The target was TusD, a subunit of a sulfurtransferase complex from an uncultured Pseudoteredinibacter species. Its site combined an exposed strand (residues Arg123 to Ser128) with a neighbouring helix.

Target sequence: MNYLINVTAPPSSQTSLSALRFCQALLKKGHNISRVFFYGDGVYNANSLLSPPTDENNMEQLWRDFGGNEQVELVVCIAAAVRRGLLNEEEAKRYNKPASNIQAPFIVSGLGQMIEGAVLADRSLTFS

Starting minibinder, 88 residues: GVKIIHKGGGTYELPSEYPIDPNVKDDKELEKQIKKLIKEIKKNLKNVPEEFEREAFIEVQINNFADFAKKKGFPKFTPKKIKELFDQ

In silico complex, binder last:
Amino acid sequence: MNYLINVTAPPSSQTSLSALRFCQALLKKGHNISRVFFYGDGVYNANSLLSPPTDENNMEQLWRDFGGNEQVELVVCIAAAVRRGLLNEEEAKRYNKPASNIQAPFIVSGLGQMIEGAVLADRSLTFS
Amino acid sequence: GVKIIHKGGGTYELPSEYPIDPNVKDDKELEKQIKKLIKEIKKNLKNVPEEFEREAFIEVQINNFADFAKKKGFPKFTPKKIKELFDQ
């Protein structure tokens, strides 16, 4: 089956880790995940500046490693990210900001492209 | 929470977290709490139609419980041990 995974849970919530583990379990069972979409407070999972204590998970790193290892697209809602102070290099230049904090492999996209992906999926899950 | 939407319109909601009391004192109390939470998990999963989705959610919770146990100094509660409790 083909899954769309939406994450609105922030990195401070155990629910973000549960979403990641669900993705890993689906792939182990031979299912497909076309993309993981982060919106609302979920965009904070893409923050490359996250620096939790060493005994806590760095959710940006875990999501980044997952996307790279499993070749799953990690998409961040651009509107939700920008209003929360999360910018990739292109958006940092657009808004004349001195730094960026979203890095590859996270990409930014608008809501319209997210809705298109949801129409094509067999299952859509939202972890909030 | 977790919201699941099927192509075709079915919608289901589940808890995304099943917290263990952080003040748990010993292996016996931890096992009792995990068994209680397993009953709740199984009850909530009855409404999830796909068996592999139910199995994936169970795998998530096994690893979440194992993380809690490891962090709190309960090495007996490995993922294997917790899976055995699910299979009872």
């Amino acid at each position: 089956m083909n899954y769309l995974i939406n994450v609105t849970a922030p990195p401070s919530s155990q629910t973000s880790l549960s979403a990641l583990r669900f993705c890993q379990a689906l792939l182990k069972k031979g299912h497909n995940i076309s993309r993981v979409f982060f919106y609302g407070d979920g965009v904070y999972n893409a923050n490359s500046l996250l620096s939790p204590p060493t005994d806590e998970n760095n959710m940006e790193q875990l999501w980044r490693d997952f996307g790279g290892n499993e070749q799953v697209e990690l998409v961040v809602c651009i509107a939700a990210a920008v209003r929360r102070g999360l910018l990739n290099e292109e958006e940092a230049k657009r808004y004349n900001k001195p730094a960026s904090n979203i890095q590859a492999p996270f990409i930014v996209s608008g809501l319209g492209q997210m809705i298109e992906g949801a129409v094509l999926a067999d299952r859509s899950l939202t972890f909030s | 929470g977790v919201k699941i939407i099927h192509k075709g319109g079915g919608t289901y909601e589940l808890p995304s977290e099943y917290p263990i009391d952080p003040n748990v004192k010993d292996d016996k109390e931890l096992e009792k709490q995990i068994k209680k939470l397993i009953k709740e998990i199984k009850k909530n999963l009855k409404n999830v139609p796909e068996e592999f989705e139910r199995e994936a959610f169970i795998e998530v919770q096994i690893n979440n419980f194992a993380d809690f146990a490891k962090k709190k100094g309960f090495p007996k509660f490995t993922p294997k041990k917790i899976k055995e409790l699910f299979d009872q």

The binder's first strand paired with the target strand, its second helix lay across target Ser18, Arg21 and Phe22, and a loop reached target Gln14 and Thr15. All structures and outcomes here are model predictions, untested by experiment. Each variant carried swaps in the binder and was compared with the template, the best design up to that point.

## Variant 1

What p.Glu17Ser/p.Glu55Trp did to predicted binding was weaken it. In the loop, Glu17 had hydrogen-bonded to target Ser13 and Thr15, whereas the shorter serine only grazed target Gln14. On the helix, Trp55 traded a salt bridge with target Lys29 for packing against it and Ala25. Binder Glu59 also lost its bridge to target Lys28. The added packing apparently did not repay these polar losses.

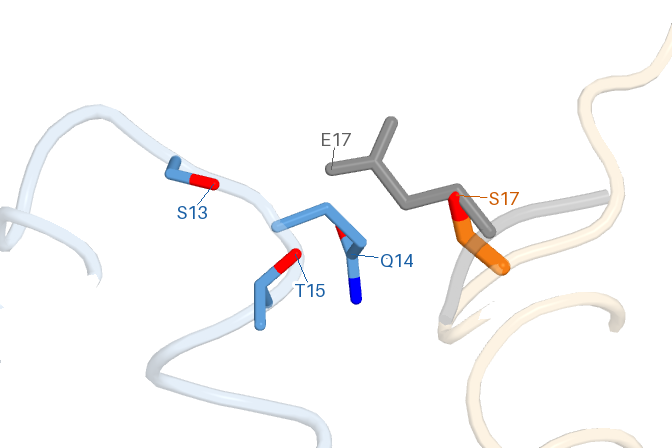
The p.Glu17Ser swap beside target Ser13, Gln14 and Thr15, with the old side chain gray, the new one orange and target residues blue. Dashes in these pictures mark polar contacts in a single prediction; the text counts only contacts that most of the models share.

## Variant 2

Against p.Glu53Leu/p.Lys71Trp, the template was predicted to be by far the better binder. Helix residue Glu53 had hydrogen-bonded to target Tyr3 and paired with target Arg123. Leucine could do neither, packing instead on target Tyr3 and Phe22. Trp71 made no lasting contact where lysine had made little, so the lost acid was the likelier cause.

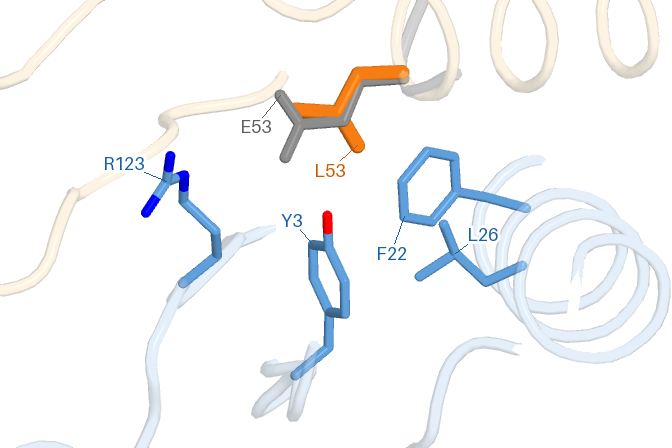
The p.Glu53Leu swap with target Tyr3, Phe22 and Arg123.

## Variant 3

Relative to the template, p.Phe52Trp/p.Glu53Asp weakened the modelled association. Trp52 packed on target Met1, Tyr3 and His31 just as phenylalanine had, and Asp53 kept glutamate's hydrogen bond and salt bridge. Elsewhere, binder Glu17 let go of target Ser13 while other contacts formed, leaving no clear explanation.

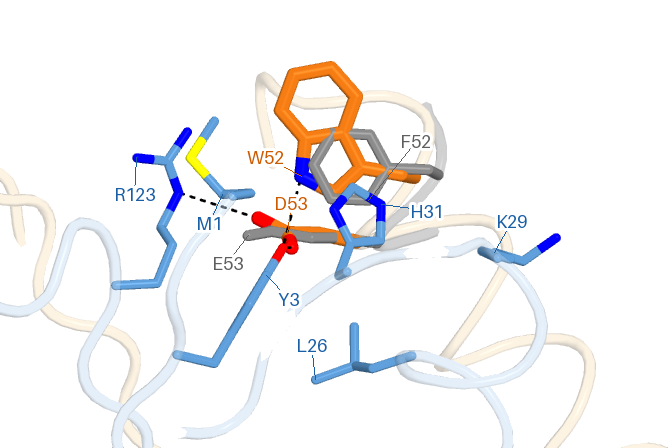
The p.Phe52Trp/p.Glu53Asp swaps with target Met1, Tyr3, His31 and Arg123.

## Variant 4

In this binder, p.Ile5Val/p.Ala56Lys reduced computed binding. Val5 kept the strand's backbone bond to target Ser124. Helix residue Ala56 had rested on target Phe22, and lysine extended that packing to target Ala25 and Lys29. Bringing two positive charges together may have cost more than the packing returned.

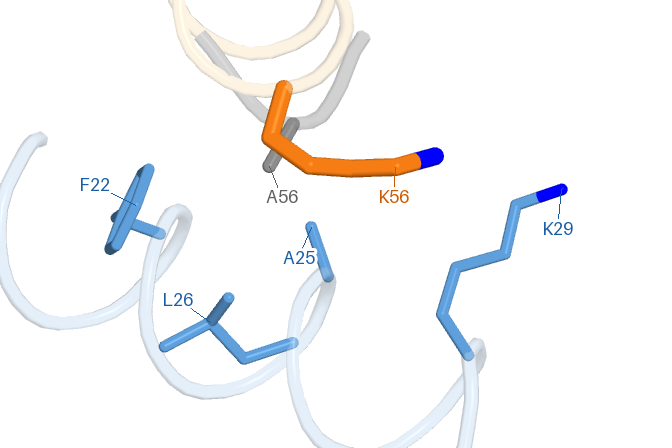
The p.Ala56Lys swap with target Phe22, Ala25 and Lys29.

## Variant 5

For p.Glu50Gln/p.Asn64Asp, predicted binding was lower. Neutralizing loop residue 50 removed its salt bridge with target Arg123. On the helix, Asp64 turned asparagine's hydrogen bond with target Arg21 into a salt bridge and bonded to target Gln14 and Ser18. Binder Asp67 already paired with that arginine, so a second acid may have added little.

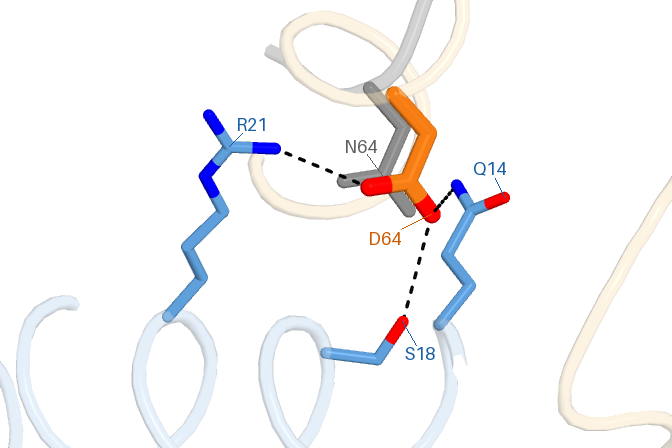
The p.Asn64Asp swap with target Gln14, Ser18 and Arg21.

## Variant 6

What p.Glu53Arg/p.Asn64Val did to modelled binding was weaken it greatly. Arg53 left target Tyr3 and Arg123 for His31, and binder Glu50 also lost its bridge to target Arg123. Val64 packed on target Gln14 and Leu17 but could not keep the hydrogen bonds to target Ser18 and Arg21. Stripping polar partners from both arginines probably hurt.

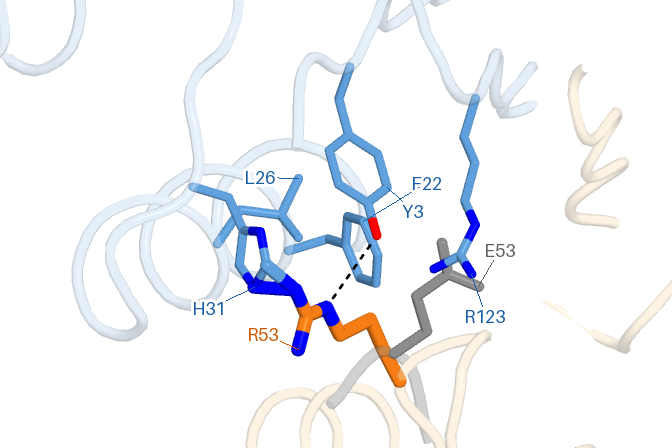
The p.Glu53Arg swap with target Tyr3, His31 and Arg123.

## Variant 7

With p.Ile4Asn, the template was roughly matched as a predicted binder. Asparagine packed on target Leu125 as isoleucine had, although binder Lys7 lost its hold on target Asp122. This strand position seemed not to require a hydrophobic side chain.

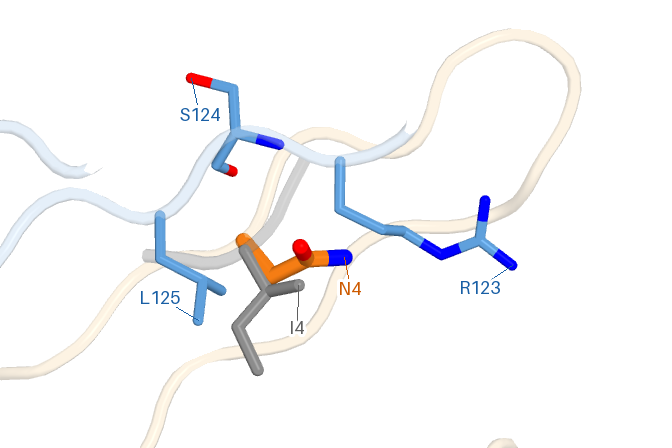
The p.Ile4Asn swap with target Arg123, Ser124 and Leu125.

## Variant 8

Relative to the template, p.Lys7Leu/p.Glu55Lys sharply weakened the computed association. Leu7, just past the strand, retained the backbone bond and packing with target Asp122. Lys55 lost the salt bridge to target Lys29 and found no stable partner. Charge repulsion there was plausible, though removing a positive charge near target Asp122 could also have mattered.

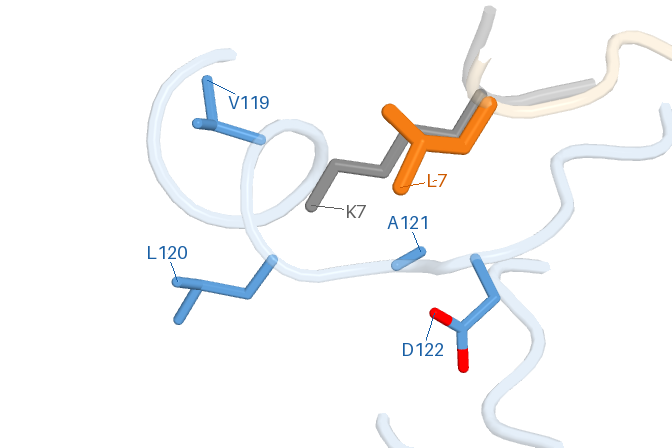
The p.Lys7Leu swap with target Leu120, Ala121 and Asp122.

## Variant 9

In this binder, p.Gly10Ser/p.Glu17Pro reduced predicted binding. Position 10, on the second strand, had no lasting target contact before or after. Pro17 lost glutamate's hydrogen bonds, and neighbouring Ser16 came away from target Thr15. Proline's constrained backbone may have reshaped the loop.

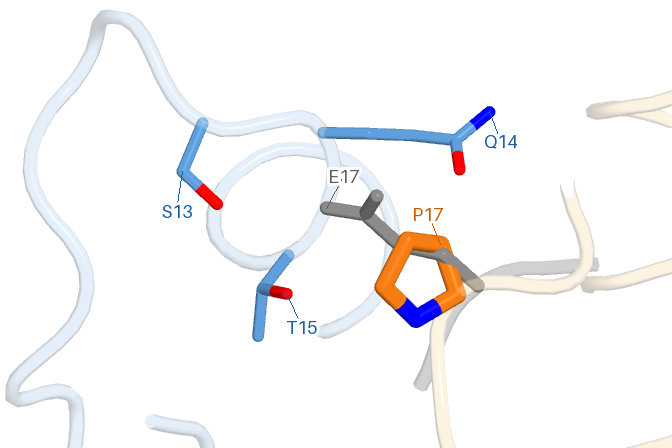
The p.Glu17Pro swap with target Ser13, Gln14 and Thr15.

## Variant 10

For p.Lys7Glu/p.Ala56Phe, computed binding was far lower. The complex could not be modelled with confidence, so the new contacts were unknown. An acid replacing the lysine beside target Asp122 might have been repelled, or a large ring might not have fitted where alanine met target Phe22.

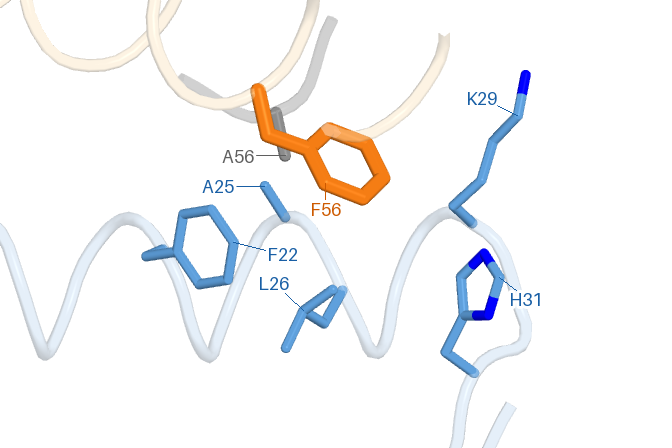
The p.Ala56Phe swap with target Phe22, Ala25 and Lys29.

## Variant 11

What p.Glu17Asp/p.Val60Ile did to predicted binding was weaken it severely. The shorter Asp17 lost the hydrogen bonds to target Ser13 and Thr15. Ile60, in the middle of the helix face, touched target Ser18, Arg21 and Phe22 as valine had, while binder Phe57 slipped off target Phe127. The extra carbon may have crowded a snug site.

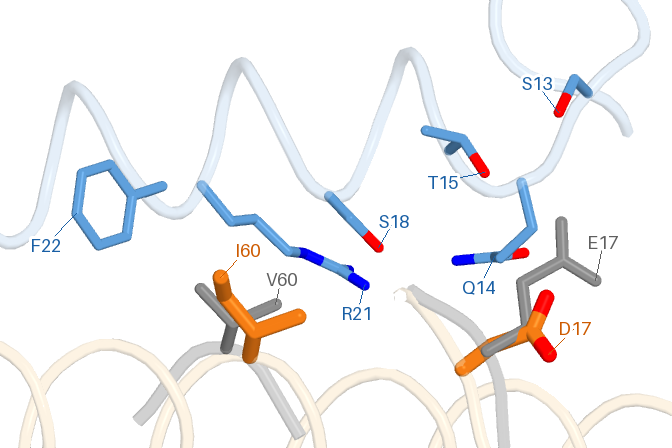
The p.Glu17Asp/p.Val60Ile swaps with target Gln14, Thr15, Ser18, Arg21 and Phe22.

## Variant 12

With p.Glu17Asp/p.Glu59Asp, the template was about equalled in modelled binding. Asp17 packed on target Gln14 without the old hydrogen bonds, and helix residue Asp59 lost the salt bridge to target Lys28. Binder Phe57 again left target Phe127. These losses seemed tolerable, which cast suspicion on Ile60 in the previous variant.

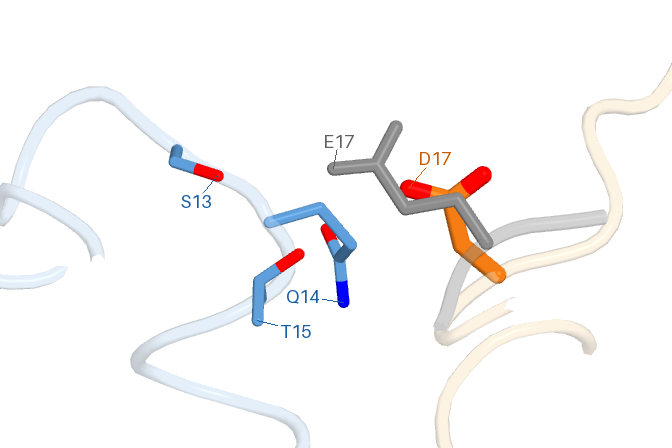
The p.Glu17Asp swap with target Ser13, Gln14 and Thr15.

## Variant 13

Relative to the template, p.Ile4Leu left the predicted association essentially unaltered. Leucine kept the packing on target Leu125 and added some on target Arg123. Together with the asparagine result, this suggested a permissive strand position.

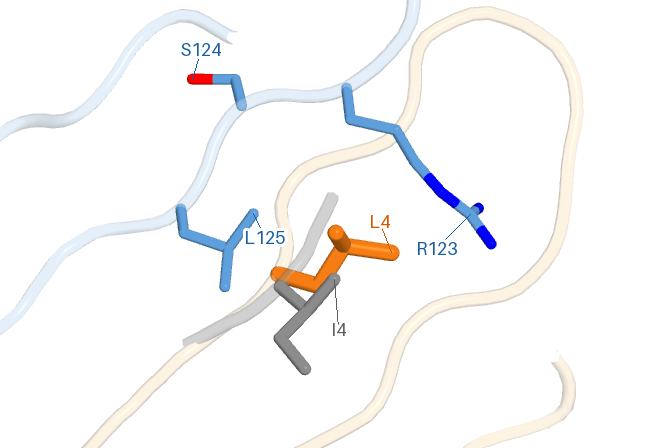
The p.Ile4Leu swap with target Arg123, Ser124 and Leu125.

## Variant 14

In this binder, p.Gly1Trp/p.Glu55Phe greatly reduced computed binding. Trp1 kept the terminal backbone bond to target Ser128 and added no contact. Phe55 gave up the salt bridge with target Lys29 without gaining stable packing. Every replacement of Glu55 had now accompanied a decline, suggesting the acid mattered, though it was never swapped alone.

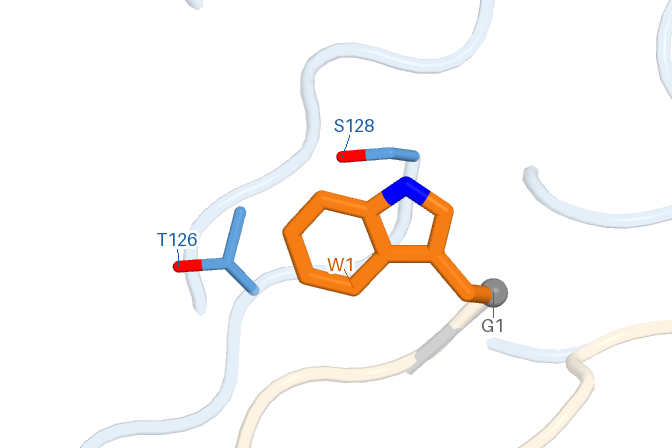
The p.Gly1Trp swap with target Thr126 and Ser128.

## Variant 15

For p.Lys3Arg/p.Asn63Leu, predicted binding was higher, and this variant became the template. Arg3 kept the strand's backbone bond to target Thr126, and Leu63 packed on target Arg21 as asparagine had. The unchanged contacts did not explain the gain. Leucine generally favors helices and may have suited the arginine's aliphatic stem, but neither swap was isolated.

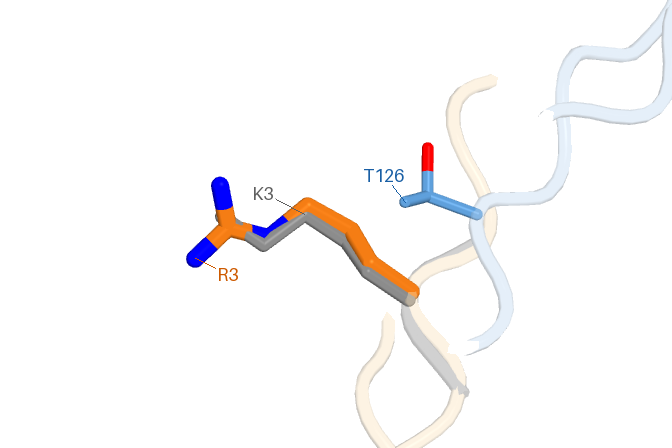
The p.Lys3Arg swap with target Thr126.

## Variant 16

What p.His6Tyr/p.Phe52His did to modelled binding was strengthen it, and both swaps were carried forward. Strand residue Tyr6 packed on target Arg123, dropping a hydrogen bond that histidine had made in the template. His52 kept phenylalanine's packing on target Met1 and His31 and added hydrogen bonds to target Tyr3 and His31. A small polar ring plausibly suited this partly polar patch, although Tyr6 may have contributed.

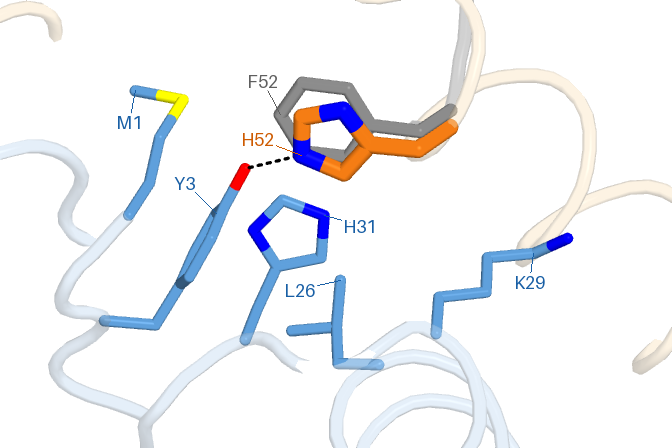
The p.Phe52His swap with target Met1, Tyr3 and His31.

## Variant 17

Against p.His52Arg/p.Leu63Phe, the template was predicted to remain much the better binder. Arg52 abandoned target Met1 and Tyr3, bonding to the backbone of target Lys29, and binder Glu50 lost its bridge to target Arg123. Phe63 still packed on target Arg21. A long cation probably fitted this basic neighbourhood poorly, but the bulkier Phe63 could have shared the blame.

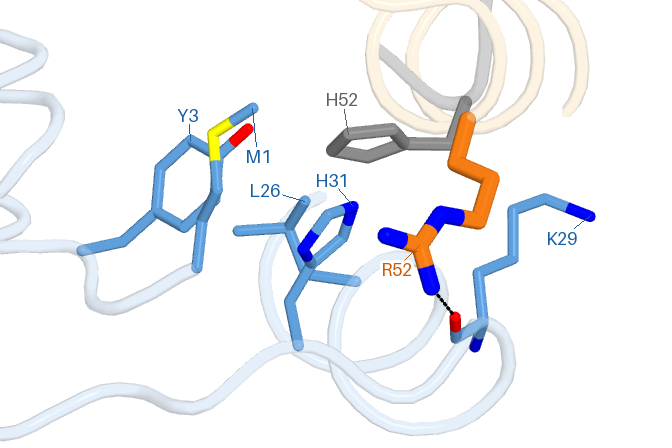
The p.His52Arg swap with target Met1, Tyr3, Lys29 and His31.

## Variant 18

Relative to the template, p.Glu17Asn strengthened the predicted association and was kept. Like glutamate, asparagine packed on target Gln14 and hydrogen-bonded to target Thr15, but it also bonded to target Ser18, as did the backbone of binder Ser16. Its amide, which both donates and accepts hydrogen bonds, may have suited these hydroxyls better than either acid.

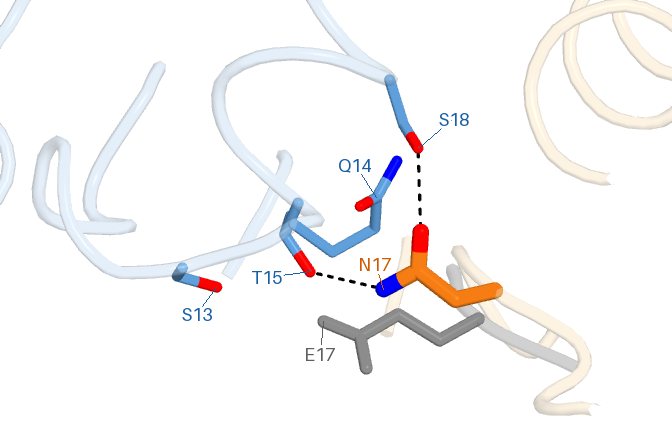
The p.Glu17Asn swap with target Gln14, Thr15 and Ser18.

## The resulting design

The best design carried p.Lys3Arg/p.His6Tyr/p.Glu17Asn/p.Phe52His/p.Asn63Leu. It was predicted to bind far better than the start, with a confidently modelled interface.

Final sequence: GVRIIYKGGGTYELPSNYPIDPNVKDDKELEKQIKKLIKEIKKNLKNVPEEHEREAFIEVQILNFADFAKKKGFPKFTPKKIKELFDQ

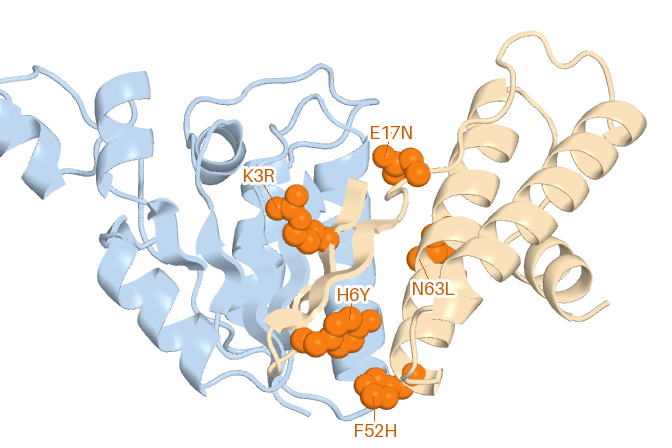
The whole final complex, with the target pale blue, the binder pale orange and side chains that differ from the start as orange spheres.

## What the target wanted

The predictions favored a binder strand whose residues 1, 3 and 5 made backbone bonds to target Ser128, Thr126 and Ser124. Position 4 accepted isoleucine, leucine or asparagine, and the best design had Arg3 and Tyr6. In the binder loop, Asn17, the only swap to improve predicted binding by itself, joined Ser16 in bonding to target Thr15 and Ser18.

On the binder helix, the models favored compact Ala56 and Val60 alongside Phe57 against target Phe22, with His52 beside target Met1, Tyr3 and His31. Glu53 served target Tyr3 and Arg123, and Glu55 paired with target Lys29. Target Arg21 was met by binder Leu63, the amide of Asn64 and the acid of Asp67.

The predictions argued against positive charges at binder positions 52, 53, 55 and 56, extra bulk at 56 or 60, proline at 17, and trading the acids at 53 or 55 for hydrophobic groups. Replacing Lys7 also went with large predicted losses. Because these warnings came from paired swaps, each remained an inference.